User: This minibinder is designed against an acyl dehydratase from Propionibacteriaceae. How does it sit?

Target: MPISAEHIGRTFPPGDPQLISPERVAAFADALGDSDPIYRGADALVPPTFVMSAAASAWQAMFDDPELELSLARTVHADQRFLWHRPLRAGDLITPQLTITNVRARGGNETIGIRVSITAREAEAVAEGIDTGAEEVCVAESTFVHSRPAGDDQEGTA

Starting binder: MKIRKTESAKILPIDADKAVEIDLSVILEQDDDTGEIKVVKYDLKSGKKLFFLDAELKGDRVILEAVDLDGDLYVITAKLVN

Co-folded model of the target and the binder:
């Protein structure tokens, strides 16, 4: 069924774990023009927006769900917020998981709230078989506005 | 609210070997009180969907951060047009 308030609380399967390598962090800092050495090395600090590499990839599961009947072309990203419990570091192995938190329909539009929980483990610990438990380090909250064609619900009839 | 726009942009992907010029137009709004900048509208010739994360003015340029659904990160430098 199309996205509606009935989907509030729907949690999608976790995405694939992603290693935050020092090389990716340095490349992002270079693109930003930031030469600060804190962004380089085996335990580099990660610029905050880097987390969207994981969070946005998790949105794919929602947009690909045929039950929800979402069109990416008719979707606007209206708001992006972050709650940080700690910064990311190179060496973090992070896993995103999307939950729909709000759906409000009005006048042929849906306003969709989501959260992506970002959990982290240390990659070296995982490789050694040490389970320290995943820690939620960030929540990425997004608001989308999705519009429907007026008087025409069928794809391909335009 | 002050409307700003660009007429051209350069994308710097996180792989530094692949800096590319693109045909991207962006319309920005800047809050007069806070200085916050938002992308209101964009037109990218390729049709690729971008999600804008941050915008910062530096002189006559804007630095935009964006992401796509593959999780690829983009830093976009665009010249403002008055």

Advisor: All structures and outcomes here are computed predictions, not measurements. The binder lays its strands across a largely helical, hydrophobic surface. Its Phe51 meets target Trp59, His77 and Phe144, with Leu69 also against Trp59. Binder Leu53 and Val67 cover target Met52, while Ile14, Leu73 and Val75 gather around target Phe28.

User: True or false: replacing Leu12 with Asn and Pro13 with Val changes binding very little.

Advisor: True, as predicted, so the starting design remains the current lead. Strand residue Asn12 rests against target Ala31, which leucine only grazed, and loop position 13 has no lasting contact either way. Binder Asp15 gains a salt bridge to target Arg24, without evident benefit.

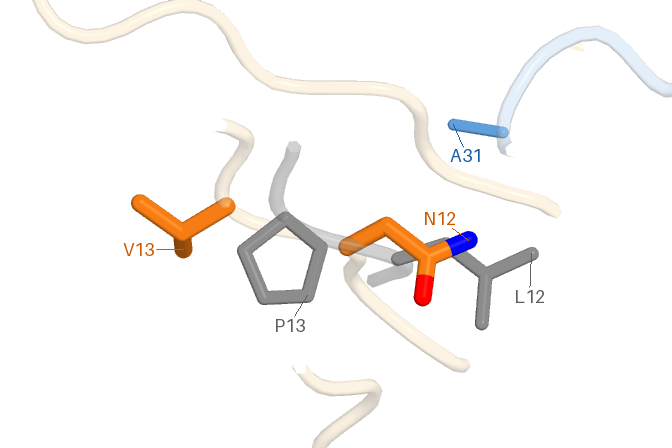
Leu12 to Asn and Pro13 to Val near target Ala31, with old side chains gray, new ones orange and target residues blue. These views use one predicted model apiece and draw its polar contacts as dashes; some don't hold up in repeat predictions, and the text doesn't count them.

User: Is binding better after Leu12 to Val and Gly71 to His, or not?

Advisor: Not. It's predicted to be far worse. Val12 settles against target Ala31. Strand residue Gly71 made a backbone hydrogen bond to target Ser53; histidine loses it and leans on target Ser57. There may be little room for a side chain here, though this round doesn't separate the replacements.

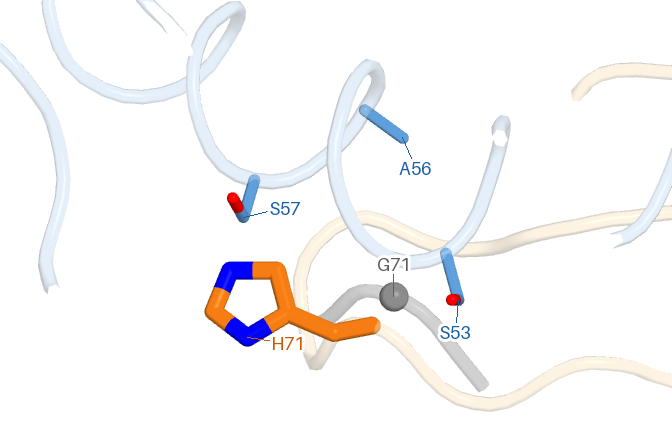
Gly71 to His beside target Ser53, Ala56 and Ser57.

User: Is the variant with Phe51 to Ile and Gly71 to Arg worth pursuing?

Advisor: No, its predicted binding is far worse. It cannot be placed reliably, so its contacts are unknown. Isoleucine removes a ring suited to the target's aromatic Trp59, His77 and Phe144, and arginine puts bulk where glycine approached target Ser53. Either could be responsible.

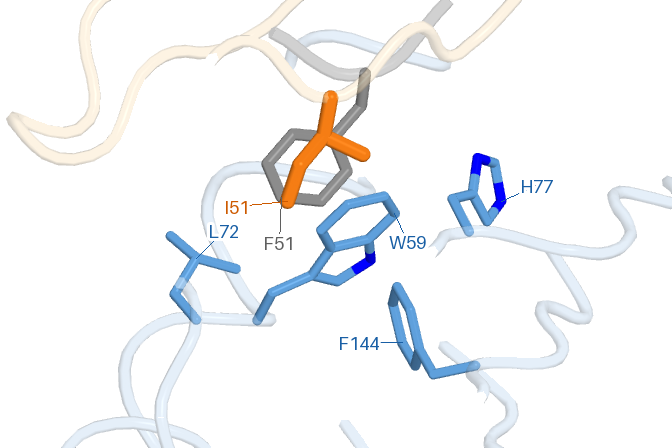
Phe51 to Ile with target Trp59, Leu72, His77 and Phe144.

User: True or false: Val67 to Ala with Leu73 to Lys makes little difference.

Advisor: False; predicted binding deteriorates sharply, again without a trustworthy pose. Val67 covered target Met52 and Ala56, and Leu73 met target Phe28, Phe50 and Ser53. Shrinking one and charging the other plausibly spoils this hydrophobic patch.

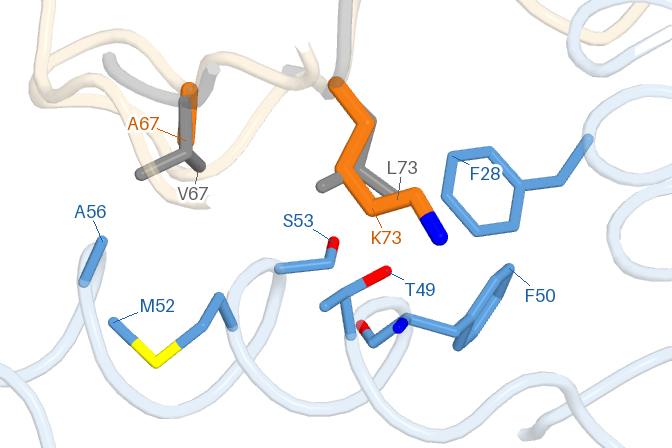
Leu73 to Lys and Val67 to Ala, overlaid on the earlier pose, near target Phe28, Phe50, Met52 and Ala56.

User: Does Pro13 to Lys improve binding, or not?

Advisor: It does in the prediction, and this becomes the current lead. Neither residue holds a contact with the target, but binder Leu53 now reaches target Gln80, and Leu73 reaches target Met52. The effect seems indirect. Removing proline is unlikely to be the whole explanation, since the Val13 variant showed no gain.

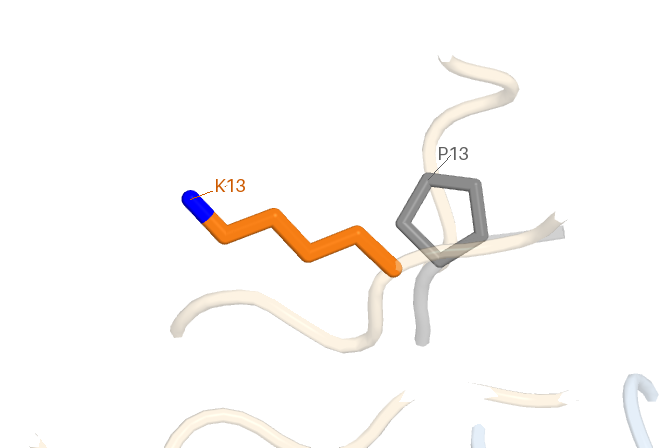
Pro13 to Lys, with no target residue close enough to draw.

User: Is Asp17 to Glu worth pursuing?

Advisor: No, it's expected to bind worse. In its loop, Asp17 brushed target Glu23, Arg24 and Ala27; the longer glutamate keeps no steady contact. Binder Asp15 gains a salt bridge to target Arg24, but Phe52 loses its backbone hydrogen bond to target His77, and contacts with target Gln80 and Thr49 lapse. The binder may sit slightly differently.

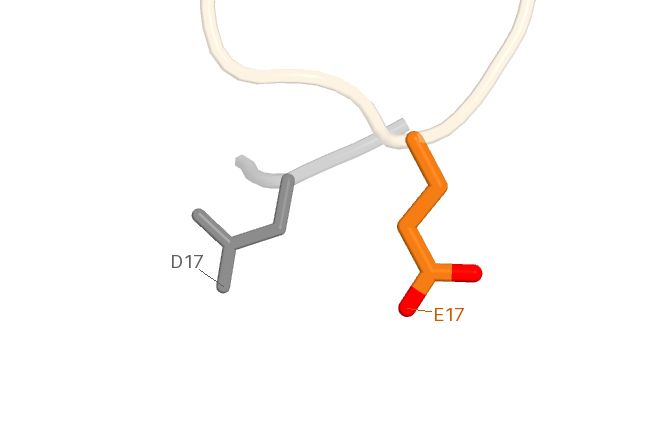
Asp17 to Glu, with the old binder overlaid on the new pose and no target residue near enough to draw.

User: True or false: Asp17 to Phe with Leu53 to Met leaves binding much the same.

Advisor: False; modelled binding deteriorates. Phe17 lies more fully against target Arg24 and Ala27 than aspartate did, but Met53 keeps only Met52 of leucine's target partners, dropping Thr49 and Gln80. Flexible methionine may fit less snugly, though either replacement could carry the cost.

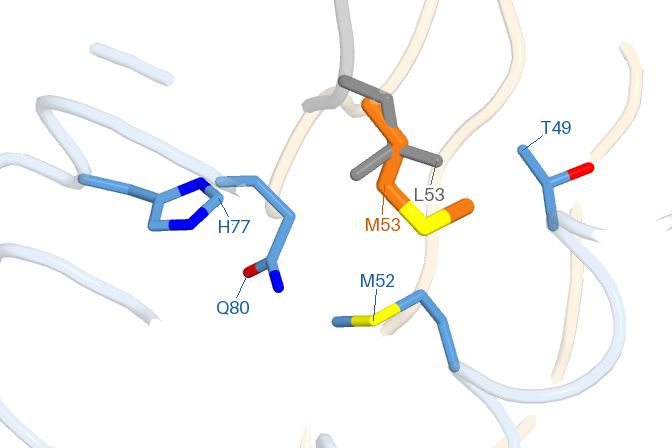
Leu53 to Met near target Thr49, Met52, His77 and Gln80.

User: Is binding better after Ile14 to Val?

Advisor: Not better; essentially unchanged in the prediction. The smaller loop residue keeps target Ala27 and Phe28 and releases Ala31. The His77, Gln80 and Thr49 contacts lost with Glu17 vanish here too, so those losses alone probably don't explain that earlier decline.

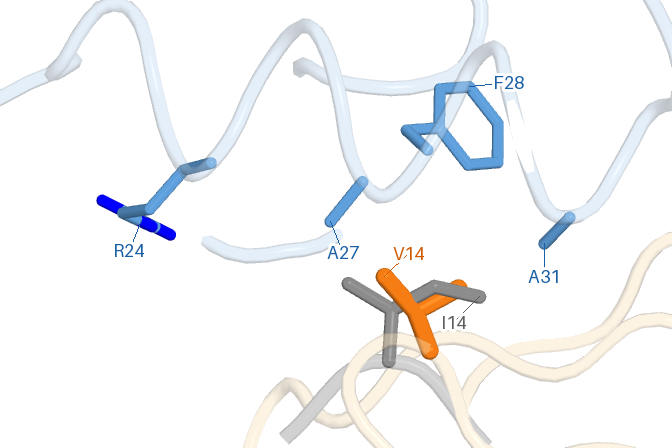
Ile14 to Val beside target Arg24, Ala27, Phe28 and Ala31.

User: Is Ile14 to Leu with Phe52 to His worth pursuing?

Advisor: No, computed binding is worse. Leu14 trades target Ala31 for Arg24, and His52 preserves the strand's backbone hydrogen bond to target His77. Neighboring binder Leu53 loses target Thr49 and Gln80. The contacts don't reveal which replacement hurts.

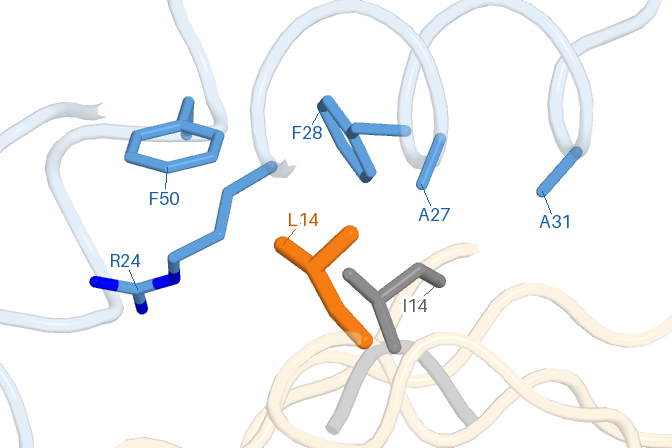
Ile14 to Leu among target Arg24, Ala27, Phe28, Ala31 and Phe50.

User: True or false: Ile14 to Lys with Ala19 to Val hardly changes binding.

Advisor: False; predicted binding improves, and both replacements enter the current lead. Lys14 leaves isoleucine's hydrophobic spot, lies against target Gln18 and makes a backbone hydrogen bond to target Arg24. Binder Leu12 shifts onto target Phe28 and Arg24, while Val19 meets target Ala27 more fully than alanine did. The loop apparently resettles, with neither replacement earning sole credit.

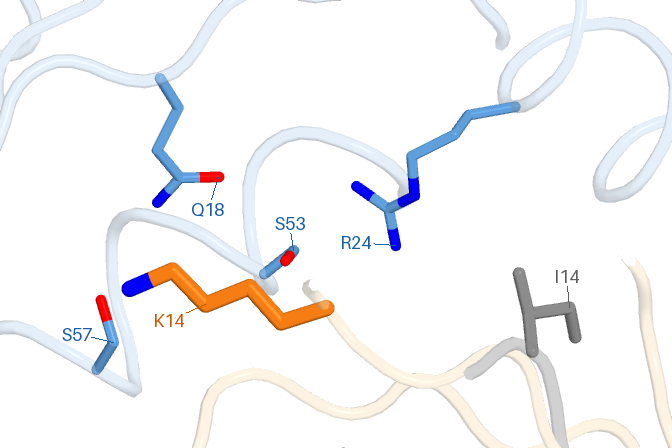
Ile14 to Lys, with the old binder overlaid on the new pose, near target Gln18, Arg24, Ser53 and Ser57.

User: Is binding better after Ala16 to Gly and Asp17 to Glu, or not?

Advisor: Not. The prediction is far worse. Position 16 loses its backbone hydrogen bond to target Arg24, and Glu17 gives up aspartate's contact with target Glu23, merely skimming Ala27. The loop seems to lose its hold on this helix.

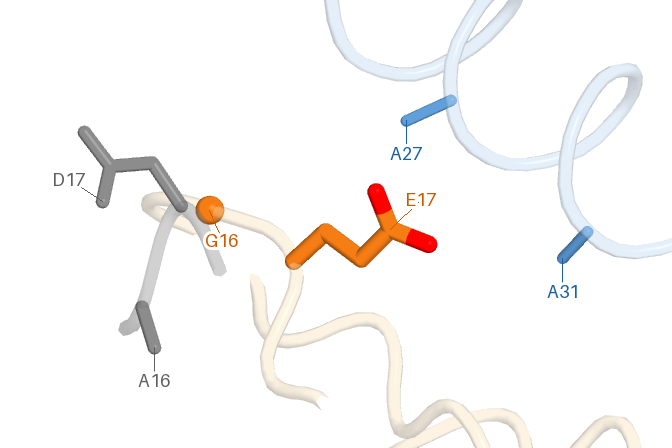
Asp17 to Glu and Ala16 to Gly, with the old binder overlaid on the new pose, near target Ala27 and Ala31.

User: Is Ala16 to Gly worth pursuing alone?

Advisor: Not for binding; that's predicted to stay about the same. The hydrogen bond to target Arg24 survives, as it needs only backbone, although binder Leu12 loses touch with that arginine. This implicates Glu17 in the previous round's drop, perhaps aggravated by glycine's flexibility.

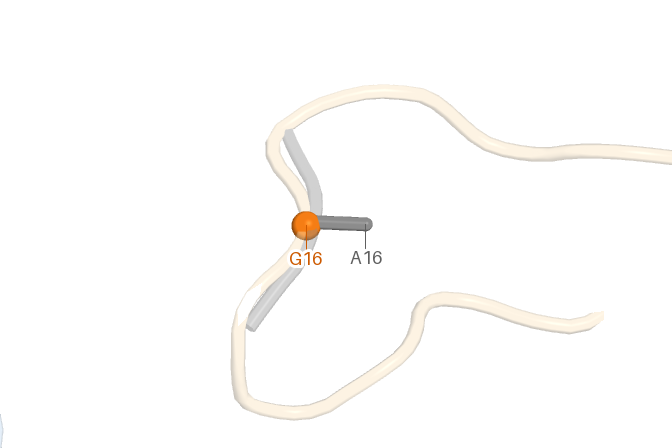
Ala16 to Gly, with no target residue within drawing range.

User: True or false: Val20 to Glu changes binding very little.

Advisor: True, according to the prediction. Neither side chain engages the target from this loop position, which probably explains why the charge is tolerated. Binder Lys14 slips off target Gln18 at no clear cost.

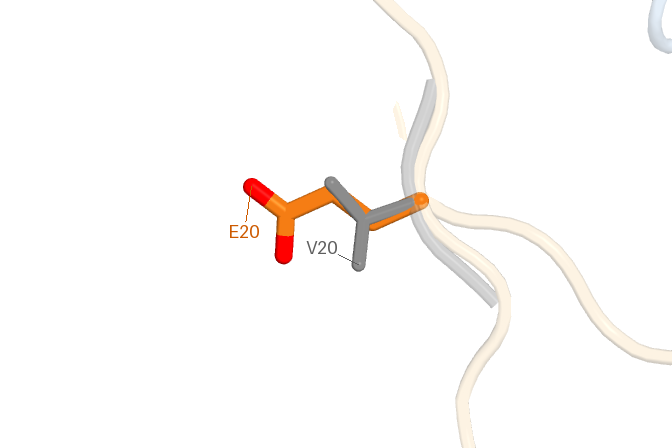
Val20 to Glu, with no target residue nearby to draw.

User: Is binding better after Arg4 to Phe, Ala16 to Ser and Glu65 to Thr?

Advisor: Better, yes, as modelled, and all three join the current lead. Strand position 4 stays out of contact, and Ser16 keeps the backbone hydrogen bond to target Arg24. Glu65 lay against target Leu32 and hydrogen-bonded to Thr49; threonine only grazes them. Meanwhile binder Lys14 gains a hydrogen bond to target Ser57, Asp17 reaches target Arg24, and Val19 reaches target Ala31. Removing a charge beside hydrophobic surface may help, but no replacement is isolated.

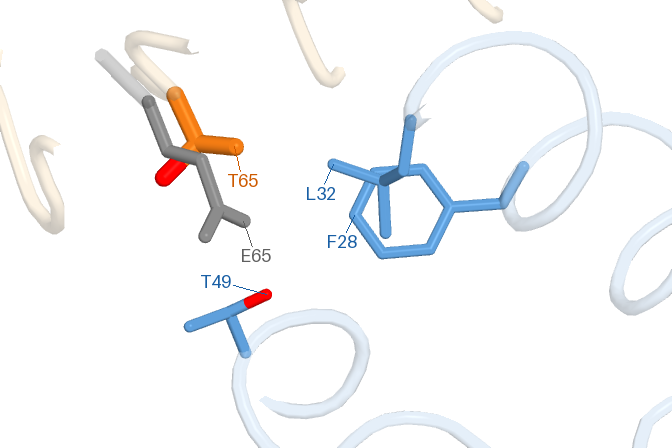
Glu65 to Thr near target Phe28, Leu32 and Thr49.

User: Is Lys10 to Tyr with Asp17 to Ser worth pursuing?

Advisor: Not for binding; the prediction barely moves. Tyr10 loses lysine's contact with target Ala31, as does binder Val19. Ser17 keeps target Glu23 but releases Arg24. Position 17 may therefore accept a short polar residue without needing a charge.

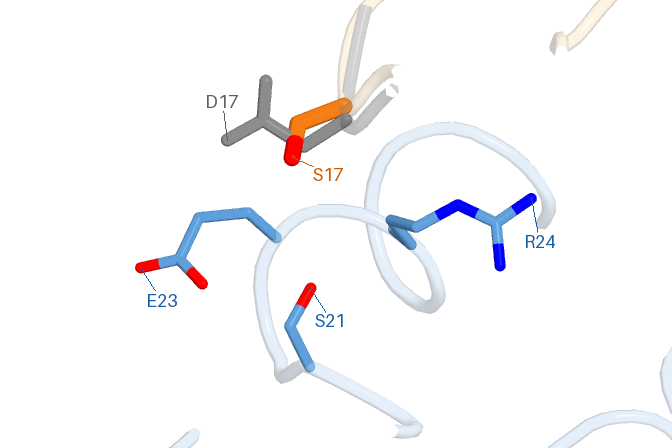
Asp17 to Ser beside target Ser21, Glu23 and Arg24.

User: True or false: Leu53 to Phe, Val67 to Thr and Leu73 to Tyr together change little.

Advisor: False; predicted binding deteriorates greatly. Phe53 adds target Thr49, and Tyr73 keeps leucine's partners while hydrogen-bonding to the target backbone around Phe50. However, the more polar Thr67 loses target Met52, and binder Lys14 loses its bond to target Ser57. Larger rings and buried hydroxyls may fit poorly despite the new contacts, though the blame can't be divided.

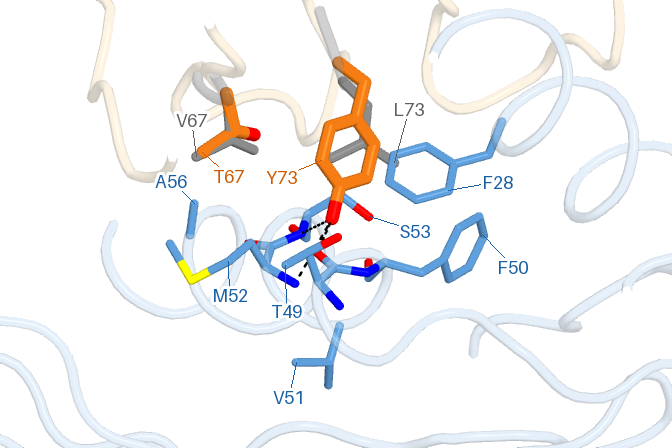
Leu73 to Tyr and Val67 to Thr near target Phe28, Thr49, Phe50, Met52, Ser53 and Ala56.

User: Which design comes out best, and what does this target want?

Advisor: The best carries Arg4 to Phe, Pro13 to Lys, Ile14 to Lys, Ala16 to Ser, Ala19 to Val and Glu65 to Thr. It is predicted to bind far better than the start, with a confidently modelled interface.

Final binder: MKIFKTESAKILKKDSDKVVEIDLSVILEQDDDTGEIKVVKYDLKSGKKLFFLDAELKGDRVILTAVDLDGDLYVITAKLVN

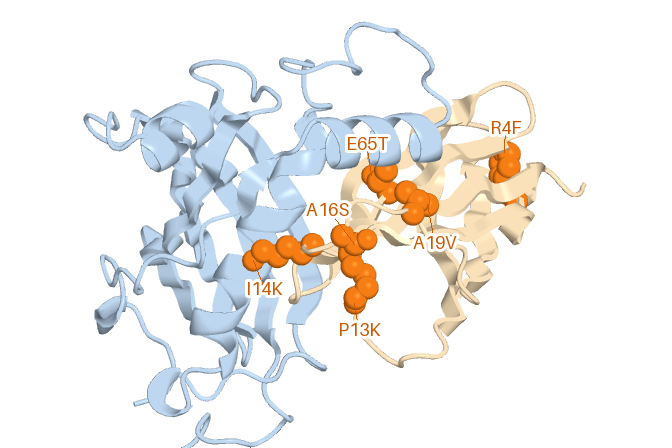
The whole final complex, with the target pale blue, the binder pale orange and side chains that differ from the start as orange spheres.

The predictions favor keeping the binder's hydrophobic center: aromatic Phe51 against target Trp59, His77 and Phe144, aliphatic Leu53 and Val67 over target Met52, and Leu73 against target Phe28 and Phe50. Gly71 lets the backbone approach target Ser53. Every variant altering these positions fares worse, though always with several replacements at once. Binder Leu69, by target Trp59 and Phe63, and Val75, by target Phe28 and Leu32, complete the surface but are never varied.

At the rim, the predictions favor lysines at binder positions 13 and 14, with loop backbone hydrogen-bonding to target Arg24, a small residue at 16, and a short polar one at 17. Val19 and Thr65 belong to favorable combinations. They argue against glutamate at 17, bulky side chains at 71, and adding charge, hydroxyls or larger rings to the center, even when new contacts appear.